The starting design is an antibody Fv directed at AcpXL, an acyl carrier protein from Pseudomonadota. It sits on a strongly acidic patch made mostly of loops. VH Lys54, Lys56, Lys71 and Arg97 form salt bridges with target aspartates, VH Leu52 and Leu101 rest against the surface, and VL reaches target Arg31 and Asp35. All structures and binding effects described here are computed, and none has been measured.

Target sequence: MTEEDIRAVFINELVKIAPDLDAQDIGEDERLQDDLGLDSMDILNLVAALHKAFGVSIPEPDYPKIATTRLAVSYLQEMQA

Starting design: VH: QVQLQESGPGLVAPSQSLSITCTVSGFSHTVAGVNWVRQPPGKGLEWLGMILAKDKTRYNSALKSRLSISKDNSKSQVFLKMNSLHTDDTARYYCARNKDLVMLYWGQGTTLTVSS VL: DIVLTQSPASLSASVGETVTITCRASGNIDSRLAWYQQKQGKSPQLLVYSASNLADGVPSRFSGSGSGTQYSLKINSLQPEDFGSYYCQHYDNRPYTFGGGTKLEIK

Predicted structure:
Amino acid sequence: MTEEDIRAVFINELVKIAPDLDAQDIGEDERLQDDLGLDSMDILNLVAALHKAFGVSIPEPDYPKIATTRLAVSYLQEMQA
Amino acid sequence: QVQLQESGPGLVAPSQSLSITCTVSGFSHTVAGVNWVRQPPGKGLEWLGMILAKDKTRYNSALKSRLSISKDNSKSQVFLKMNSLHTDDTARYYCARNKDLVMLYWGQGTTLTVSS
Amino acid sequence: DIVLTQSPASLSASVGETVTITCRASGNIDSRLAWYQQKQGKSPQLLVYSASNLADGVPSRFSGSGSGTQYSLKINSLQPEDFGSYYCQHYDNRPYTFGGGTKLEIK
């Protein structure tokens, strides 16, 4: 998948977890928890959704590596290679 | 473009409560990432708080005990409530929506006067 | 909470002059700093984000700089439309705060 394809899928899964977000307004460097307001359960649900969408298992020590859209896209791109 | 408009009571007596509504319109109907900012006459800007996804809120620490921010996504509205008003709460109240972490979209503001 | 100390509180200058406004944070805000311009009777408008990035449509005579706890806004070759008030604001993961403001007046 291209970086743009990965980003589109990630943002779609994020909006499913938090449907009061607008996909058009999610910035690359907005922190999922501190800036967007996701809690620990939301992160667990997101990780499960990303596993289904990308086939990538994200262990808890790696959660800081997906803390923003930019970081998450980079992580998923690397882990699919 | 996103547009915001505040509406409120204009004049309120001390010790009563304030309720101001921010209506969001334009290409976006969701209201996460909306901030409230006030400005007393002739004074600077003061951030009051914001509402995030999942109804999460953050508040100005000095005002936290008196503030409540909520939203109704179906109406594209964000609400500011403030209890125990006193004359120092006289100000213009703005709502502002984030884009990329910063308050890019501002309403025109609505004036609140607290007077007996 | 992070306190932003803005200097000067007021400033008089002539058209064509260059001015600098400073903003000092009480703790590291990692360049998560914005500058806003507010003309009299109007809503604030974003000028700068991330300490140094100009918002769309902002003239290049504006520039932001700084890191850590020390930040500044520079306005080269002041124009008549630049007079008004300027505020710094941080957006780190603590409650947001504004600086006290700088009123820029025509001399």
């Amino acid at each position: 998948m291209t970086e743009e394809d990965i980003r589109a899928v990630f943002i779609n899964e994020l909006v499913k977890i938090a449907p009061d977000l607008d996909a058009q307004d999610i910035g690359e460097d907005e922190r999922l928890q501190d800036d967007l307001g996701l809690d620990s359960m939301d992160i667990l649900n997101l990780v499960a959704a990303l596993h289904k969408a990308f086939g990538v298992s994200i262990p808890e020590p790696d959660y800081p590596k997906i803390a923003t859209t930019r970081l998450a896209v980079s992580y998923l791109q690397e882990m699919q290679a | 473009q996103v547009q915001l408009q505040e509406s409120g009571p204009g004049l309120v007596a001390p010790s009563q409560s304030l309720s101001i509504t921010c209506t969001v319109s334009g290409f976006s109907h969701t209201v996460a990432g909306v901030n409230w900012v006030r400005q007393p006459p002739g004074k600077g800007l003061e951030w009051l708080g914001m509402i995030l996804a999942k109804d999460k809120t953050r508040y100005n620490s000095a005002l936290k005990s008196r503030l409540s921010i909520s939203k109704d996504n179906s109406k594209s509205q964000v609400f500011l409530k403030m209890n125990s008003l006193h004359t120092d709460d006289t100000a213009r109240y703005y709502c502002a929506r984030n884009k990329d972490l910063v308050m890019l979209y501002w309403g025109q503001g609505t004036t609140l006067t607290v007077s007996s | 909470d992070i306190v932003l100390t803005q200097s000067p509180a007021s400033l008089s200058a002539s058209v064509g002059e260059t001015v600098t406004i400073t903003c000092r944070a009480s703790g590291n805000i990692d360049s998560r700093l914005a500058w806003y311009q507010q003309k009299q009777g109007k809503s604030p408008q974003l000028l700068v984000y991330s300490a140094s990035n100009l918002a769309d449509g902002v003239p290049s005579r504006f520039s932001g700089s700084g890191s850590g706890t020390q930040y500044s806004l520079k306005i080269n070759s002041l124009q008549p439309e630049d007079f008004g008030s300027y505020y710094c604001q941080h957006y780190d993961n603590r409650p947001y705060t504004f600086g006290g403001g700088t009123k820029l007046e025509i001399k």

Numbering runs sequentially along each chain. Binder residues are marked VH or VL, and all others belong to the target.

## Mutant 1: VL R32Q

VL Arg32, in CDR-L1, forms a salt bridge with target Asp35 and lies against the like-charged Arg31. Is R32Q predicted to bind more tightly or more loosely than the starting design?

Result: More loosely. The model cannot place this mutant with confidence. Losing the salt bridge may cost more than relieving the repulsion gains.

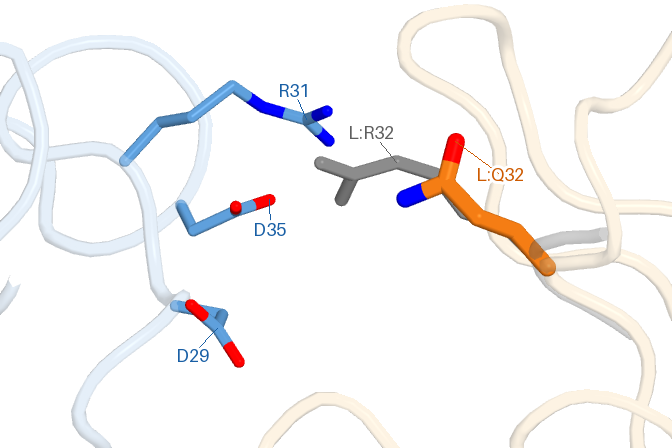
VL R32Q near target Asp29, Arg31 and Asp35, with the old side chain in gray, the new one in orange and target residues in blue. Here and below, any dashes link polar atoms that lie close in one sampled model; the description keeps to bonds found in a majority of the models.

## Mutant 2: VH H29K and R97N

VH His29 has no consistent contact, while VH Arg97, in CDR-H3, pairs with target Asp22 and Asp25. What is the predicted outcome of replacing both?

Result: No meaningful shift. Neither new residue holds a contact. The added lysine might offset the lost charge, but the two effects cannot be separated. The starting design stays.

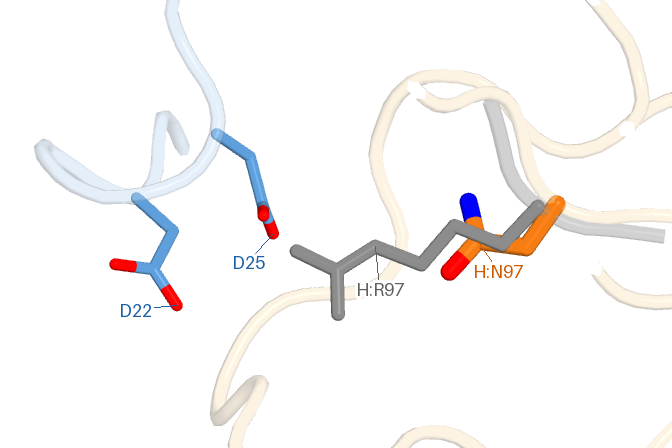
VH R97N with target Asp22 and Asp25.

## Mutant 3: VH A32P

VH Ala32, in CDR-H1, only grazes target Asp20 and Leu21. How would you sum up the modelled effect of A32P?

Result: Unaltered binding. Proline just brushes Leu21, so this marginal position seems to tolerate a rigid ring without profiting. It is not kept.

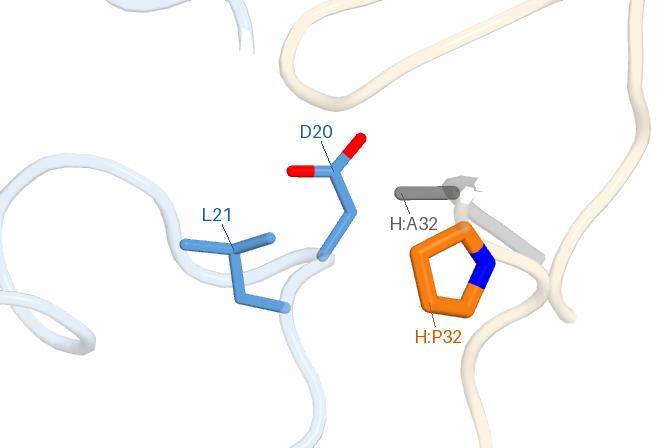
VH A32P with target Asp20 and Leu21.

## Mutant 4: VL R94Y

VL Arg94, in CDR-L3, has no lasting hold on the target. Does R94Y damage predicted binding?

Result: It doesn't; binding improves. The tyrosine hydrogen-bonds to target Asp35, while VH Leu52 gains contact with Asp35 and VH Asp100 with Gly27. A stiffer side chain probably presents its donor more reliably than arginine did. This becomes the best design so far.

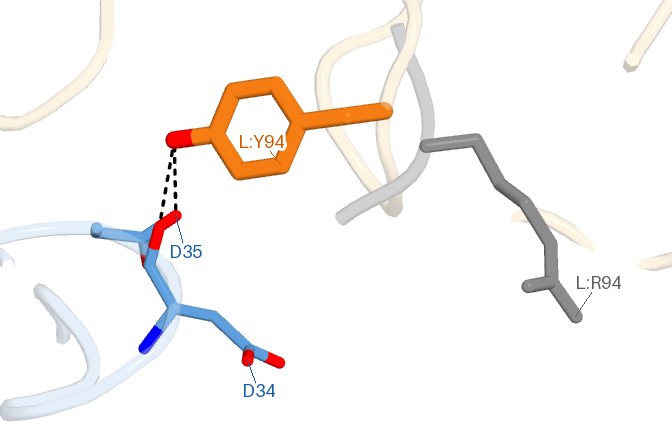
VL R94Y with target Asp34 and Asp35.

## Mutant 5: VH T30Y

VH Thr30 hydrogen-bonds to the backbone of target Asp20 and nestles against Asp20 and Leu21. Is it true that T30Y would impair recognition in the model?

Result: Not true; recognition stays steady. Tyrosine loses the hydrogen bond but leans on Asp20, where its broad ring may compensate. Threonine stays.

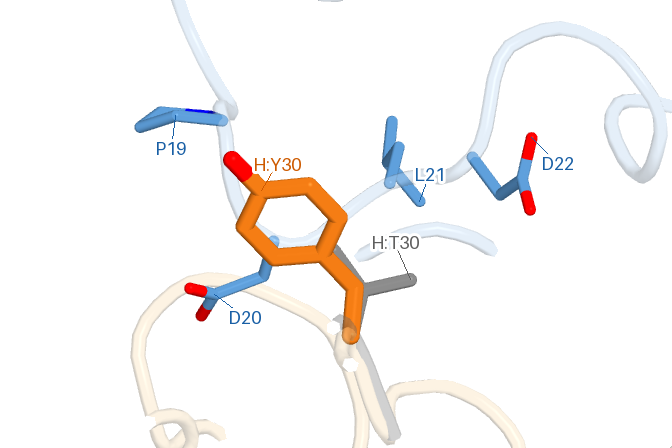
VH T30Y with target Pro19, Asp20, Leu21 and Asp22.

## Mutant 6: VH R58V

In the best design so far, VH Arg58 of CDR-H2 hydrogen-bonds to the backbone of target Asp34. Is R58V a tighter or a looser predicted binder?

Result: Much looser. Valine makes no stable contact, and the contacts gained with VL R94Y vanish too. Arginine's reach and positive charge may steady this whole region.

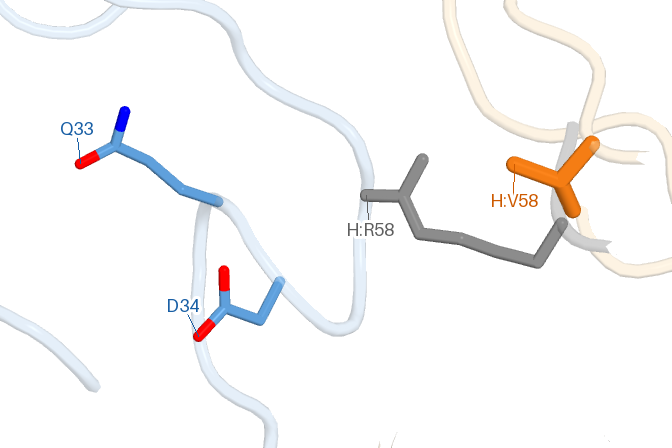
VH R58V with target Gln33 and Asp34.

## Mutant 7: VH D100L and VL Y94V

VH Asp100 rests on target Gly27, close to the like-charged Glu30, and VL Tyr94 bonds to Asp35. What is the computed outcome of this pair?

Result: A reduction. Leucine only skims the target loop and valine holds nothing. VH Arg58 loses its hydrogen bond, although VL Asp92 gains a salt bridge to Arg31. Losing tyrosine is a plausible cause, but either replacement could contribute.

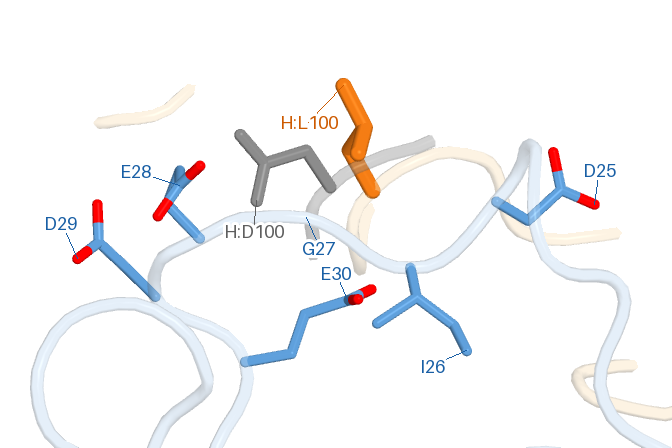
VH D100L with target Asp25 through Glu30.

## Mutant 8: VH L52P and VL Y96M

VH Leu52 lies against target Asp35 and Gly37, while VL Tyr96 has no regular target contact. What do these replacements mean for predicted binding?

Result: Greatly reduced binding. No reliable pose emerges. Proline might distort CDR-H2, or methionine might unsettle the binder's own packing, and this mutant cannot tell us which.

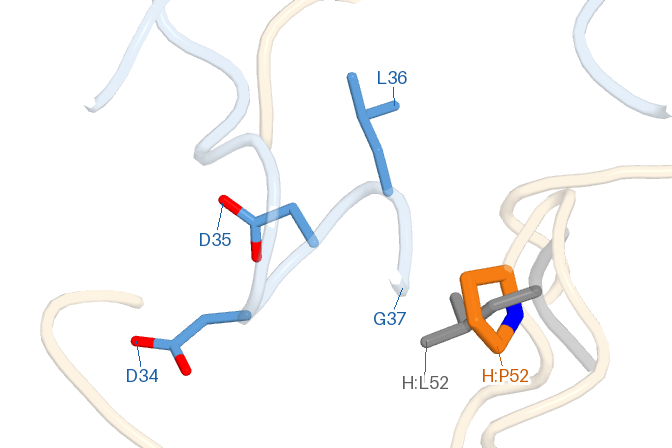
VH L52P with target Asp34, Asp35, Leu36 and Gly37.

## Mutant 9: VL Y96F

Here VL Tyr96, which does not consistently touch the target, loses only its hydroxyl. Does Y96F harm modelled binding?

Result: It doesn't; binding is stable. Phenylalanine makes no firm contact either, suggesting that the hydroxyl is dispensable. With nothing gained, tyrosine stays.

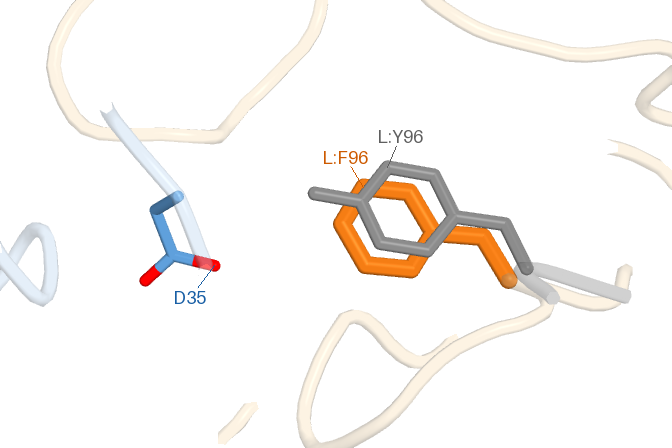
VL Y96F with target Asp35.

## Mutant 10: VH R97H

VH Arg97 now forms a salt bridge with target Asp25. True or false: R97H is expected to impair recognition?

Result: True, and severely. The predicted pose becomes uncertain. Histidine is shorter and mostly neutral, but losing the bridge cannot be the whole explanation, since R97N was tolerated alongside VH H29K in the starting design. Histidine's shape or the different background may matter.

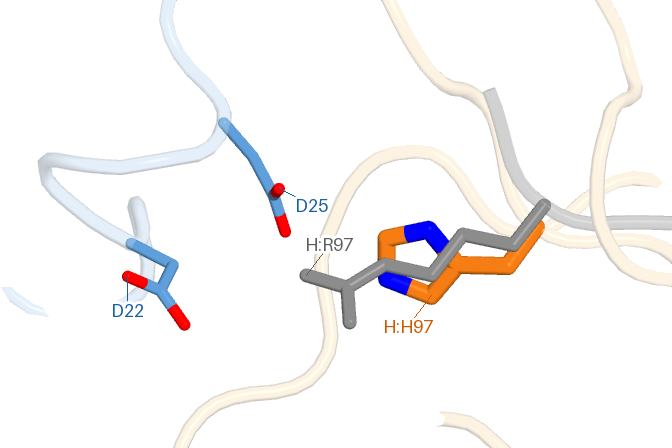
VH R97H with target Asp22 and Asp25.

## Mutant 11: VH T30N and VL R32Y

VH Thr30 holds target Asp20 and Leu21, and VL Arg32 now just sits near the like-charged Arg31. Does replacing both tighten or loosen predicted binding?

Result: It loosens it greatly. The model finds no convincing placement. The earlier loss with VL R32Q casts suspicion on removing that arginine, though VH T30N is untested alone.

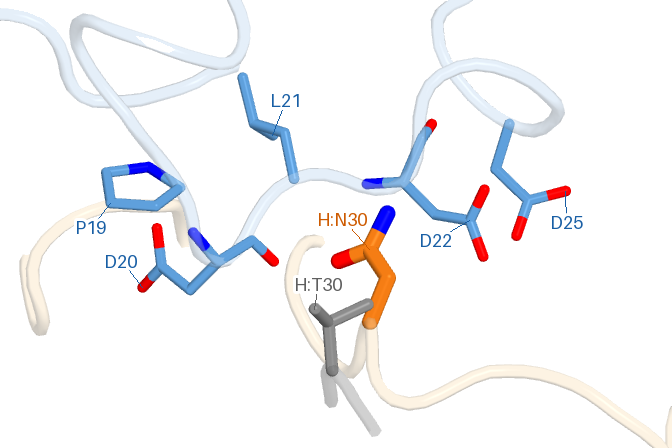
VH T30N with target Pro19, Asp20, Leu21, Asp22 and Asp25.

## Mutant 12: VH A53G and VL D92S

VH Ala53 touches target Leu21 and makes a backbone-to-backbone hydrogen bond with Leu36. VL Asp92 bonds to Arg31 through its own backbone. What is the predicted outcome of this pair?

Result: An improvement. Both hydrogen bonds survive, the Leu21 contact at VH position 53 goes, and VH Asp55 comes near the like-charged Asp20. These contacts don't explain the gain. Glycine may let the loop settle, or serine may help by removing negative charge. Both replacements enter the best design so far.

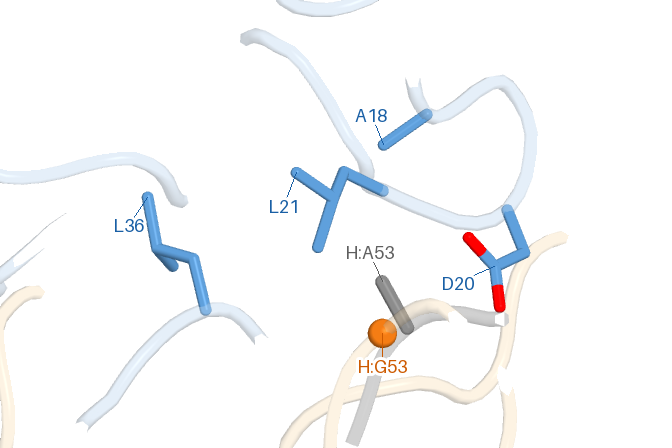
VH A53G with target Ala18, Asp20, Leu21 and Leu36.

## Mutant 13: VH R58Y

VH Arg58 still bonds to the backbone of target Asp34. What is the modelled consequence of a tyrosine here?

Result: Sharply reduced binding. Tyrosine keeps that bond, but VH Lys56 loses its own to the Gly37 backbone. A donor alone appears insufficient, which points to arginine's charge or shape.

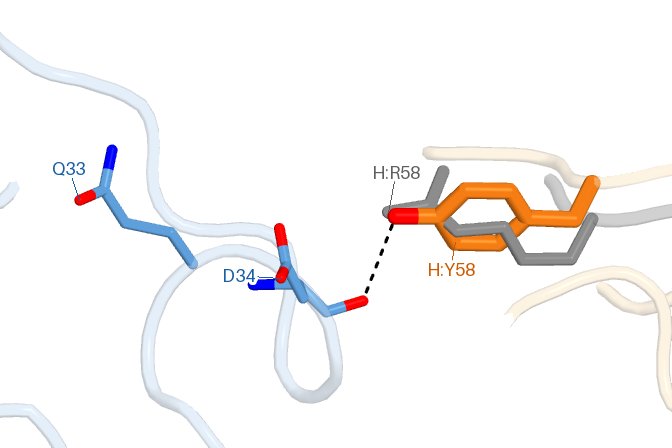
VH R58Y with target Gln33 and Asp34.

## Mutant 14: VH R58T and D100E

VH Arg58 holds the target Asp34 backbone, while VH Asp100 meets Gly27 near the acidic Asp29 and Glu30. Does this pair damage predicted binding?

Result: It does; binding suffers badly. Glutamate still meets Gly27, whereas threonine has no persistent contact. The other replacements of VH Arg58 make R58T the likelier cause, though it is not isolated.

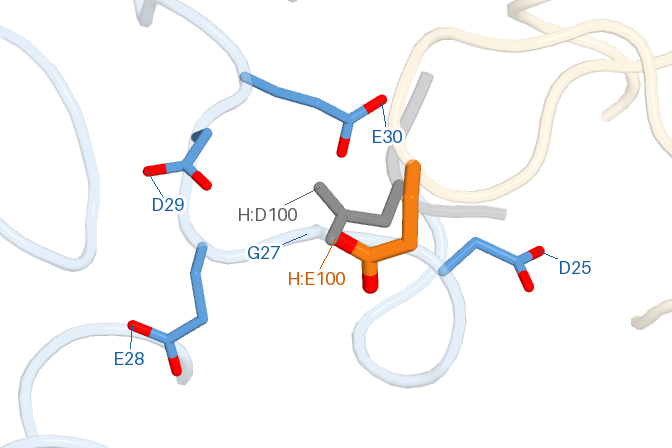
VH D100E with target Asp25, Gly27, Glu28, Asp29 and Glu30.

## Mutant 15: VH L101D

VH Leu101, in CDR-H3, sits against target Glu30 and Asp35. Is it true that L101D would impair computed recognition?

Result: True, recognition would be impaired. Aspartate hydrogen-bonds to the Glu30 backbone, and VL Arg32 gains a bond to the Asp29 backbone. However, the new carboxylate lies near Glu30 and Asp35, and repulsion probably outweighs those gains.

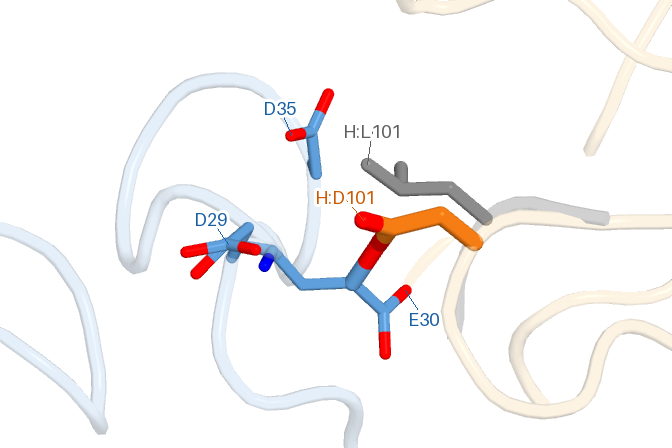
VH L101D with target Asp29, Glu30 and Asp35.

## Mutant 16: VL Y94F

VL Tyr94 hydrogen-bonds to target Asp35. With its hydroxyl removed, is the predicted binding tighter or looser?

Result: Far looser. Phenylalanine only grazes Asp34, VH Leu52 loses Asp35, and VH Arg58 loses its bond to Asp34. The hydroxyl appears to organize several neighboring contacts, which the ring alone cannot do.

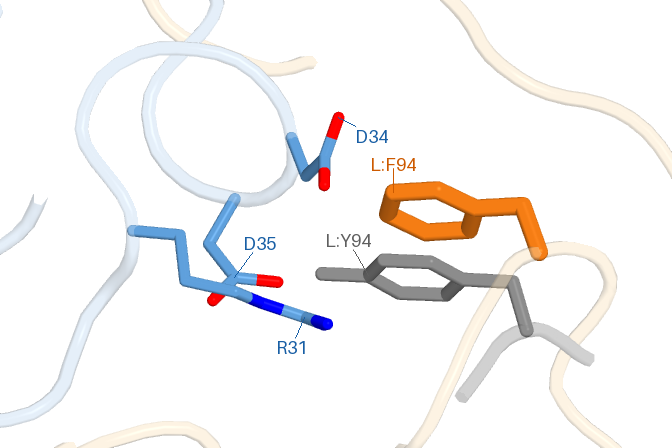
VL Y94F with target Arg31, Asp34 and Asp35.

## Mutant 17: VH G33K

VH Gly33, in CDR-H1, has no side chain and no stable target contact. What is the expected binding outcome of G33K?

Result: An improvement. Lysine forms salt bridges with target Asp25 and Glu30, lies along Glu30 and hydrogen-bonds to the Asp25 backbone. Its long, positive side chain seems well suited to the space between these acids. It is kept.

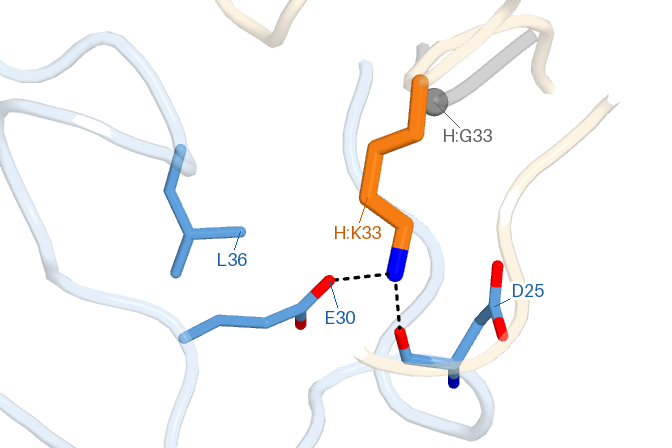
VH G33K with target Asp25, Glu30 and Leu36.

## What this target wants

The best design overall carries VH G33K and A53G with VL D92S and R94Y. It is predicted to bind far better than the starting design, with a confidently modelled interface.

Final design: VH: QVQLQESGPGLVAPSQSLSITCTVSGFSHTVAKVNWVRQPPGKGLEWLGMILGKDKTRYNSALKSRLSISKDNSKSQVFLKMNSLHTDDTARYYCARNKDLVMLYWGQGTTLTVSS VL: DIVLTQSPASLSASVGETVTITCRASGNIDSRLAWYQQKQGKSPQLLVYSASNLADGVPSRFSGSGSGTQYSLKINSLQPEDFGSYYCQHYSNYPYTFGGGTKLEIK

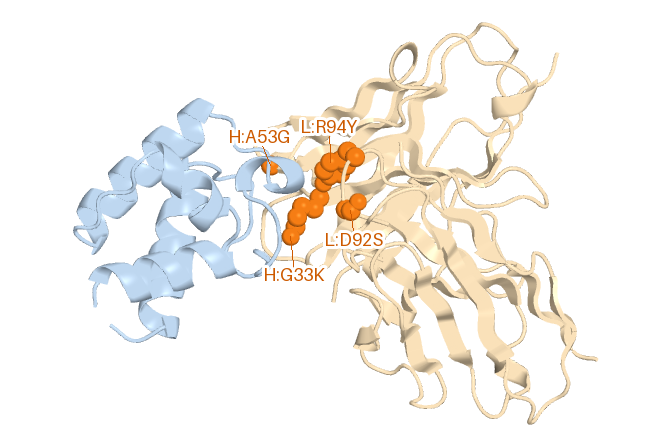
The whole final complex, with the target in pale blue, the binder in pale orange and side chains that differ from the start as orange spheres.

The predictions favor positive side chains that reach the target's acidic loops: VH Lys33 for Asp25 and Glu30, VH Arg97 for Asp25, and VH Arg58 for the Asp34 backbone. VH Lys54 and Lys71 also pair with Asp42 and Asp20, though neither was varied. Around Asp35, the model prefers tyrosine's hydroxyl at VL position 94 and leucine over aspartate at VH position 101, with VH Leu52 alongside. VH Gly53 and VL Ser92 are favored as a pair, each bonding through its backbone.

The predictions argue against replacing VH Arg58, stripping the hydroxyl from VL Tyr94, putting histidine at VH position 97, or adding an acid beside Glu30 and Asp35. They also favor keeping VL Arg32 despite its like-charged neighbor. VH positions 30 and 32 and VL position 96 each tolerate a replacement, but show no predicted gain from it.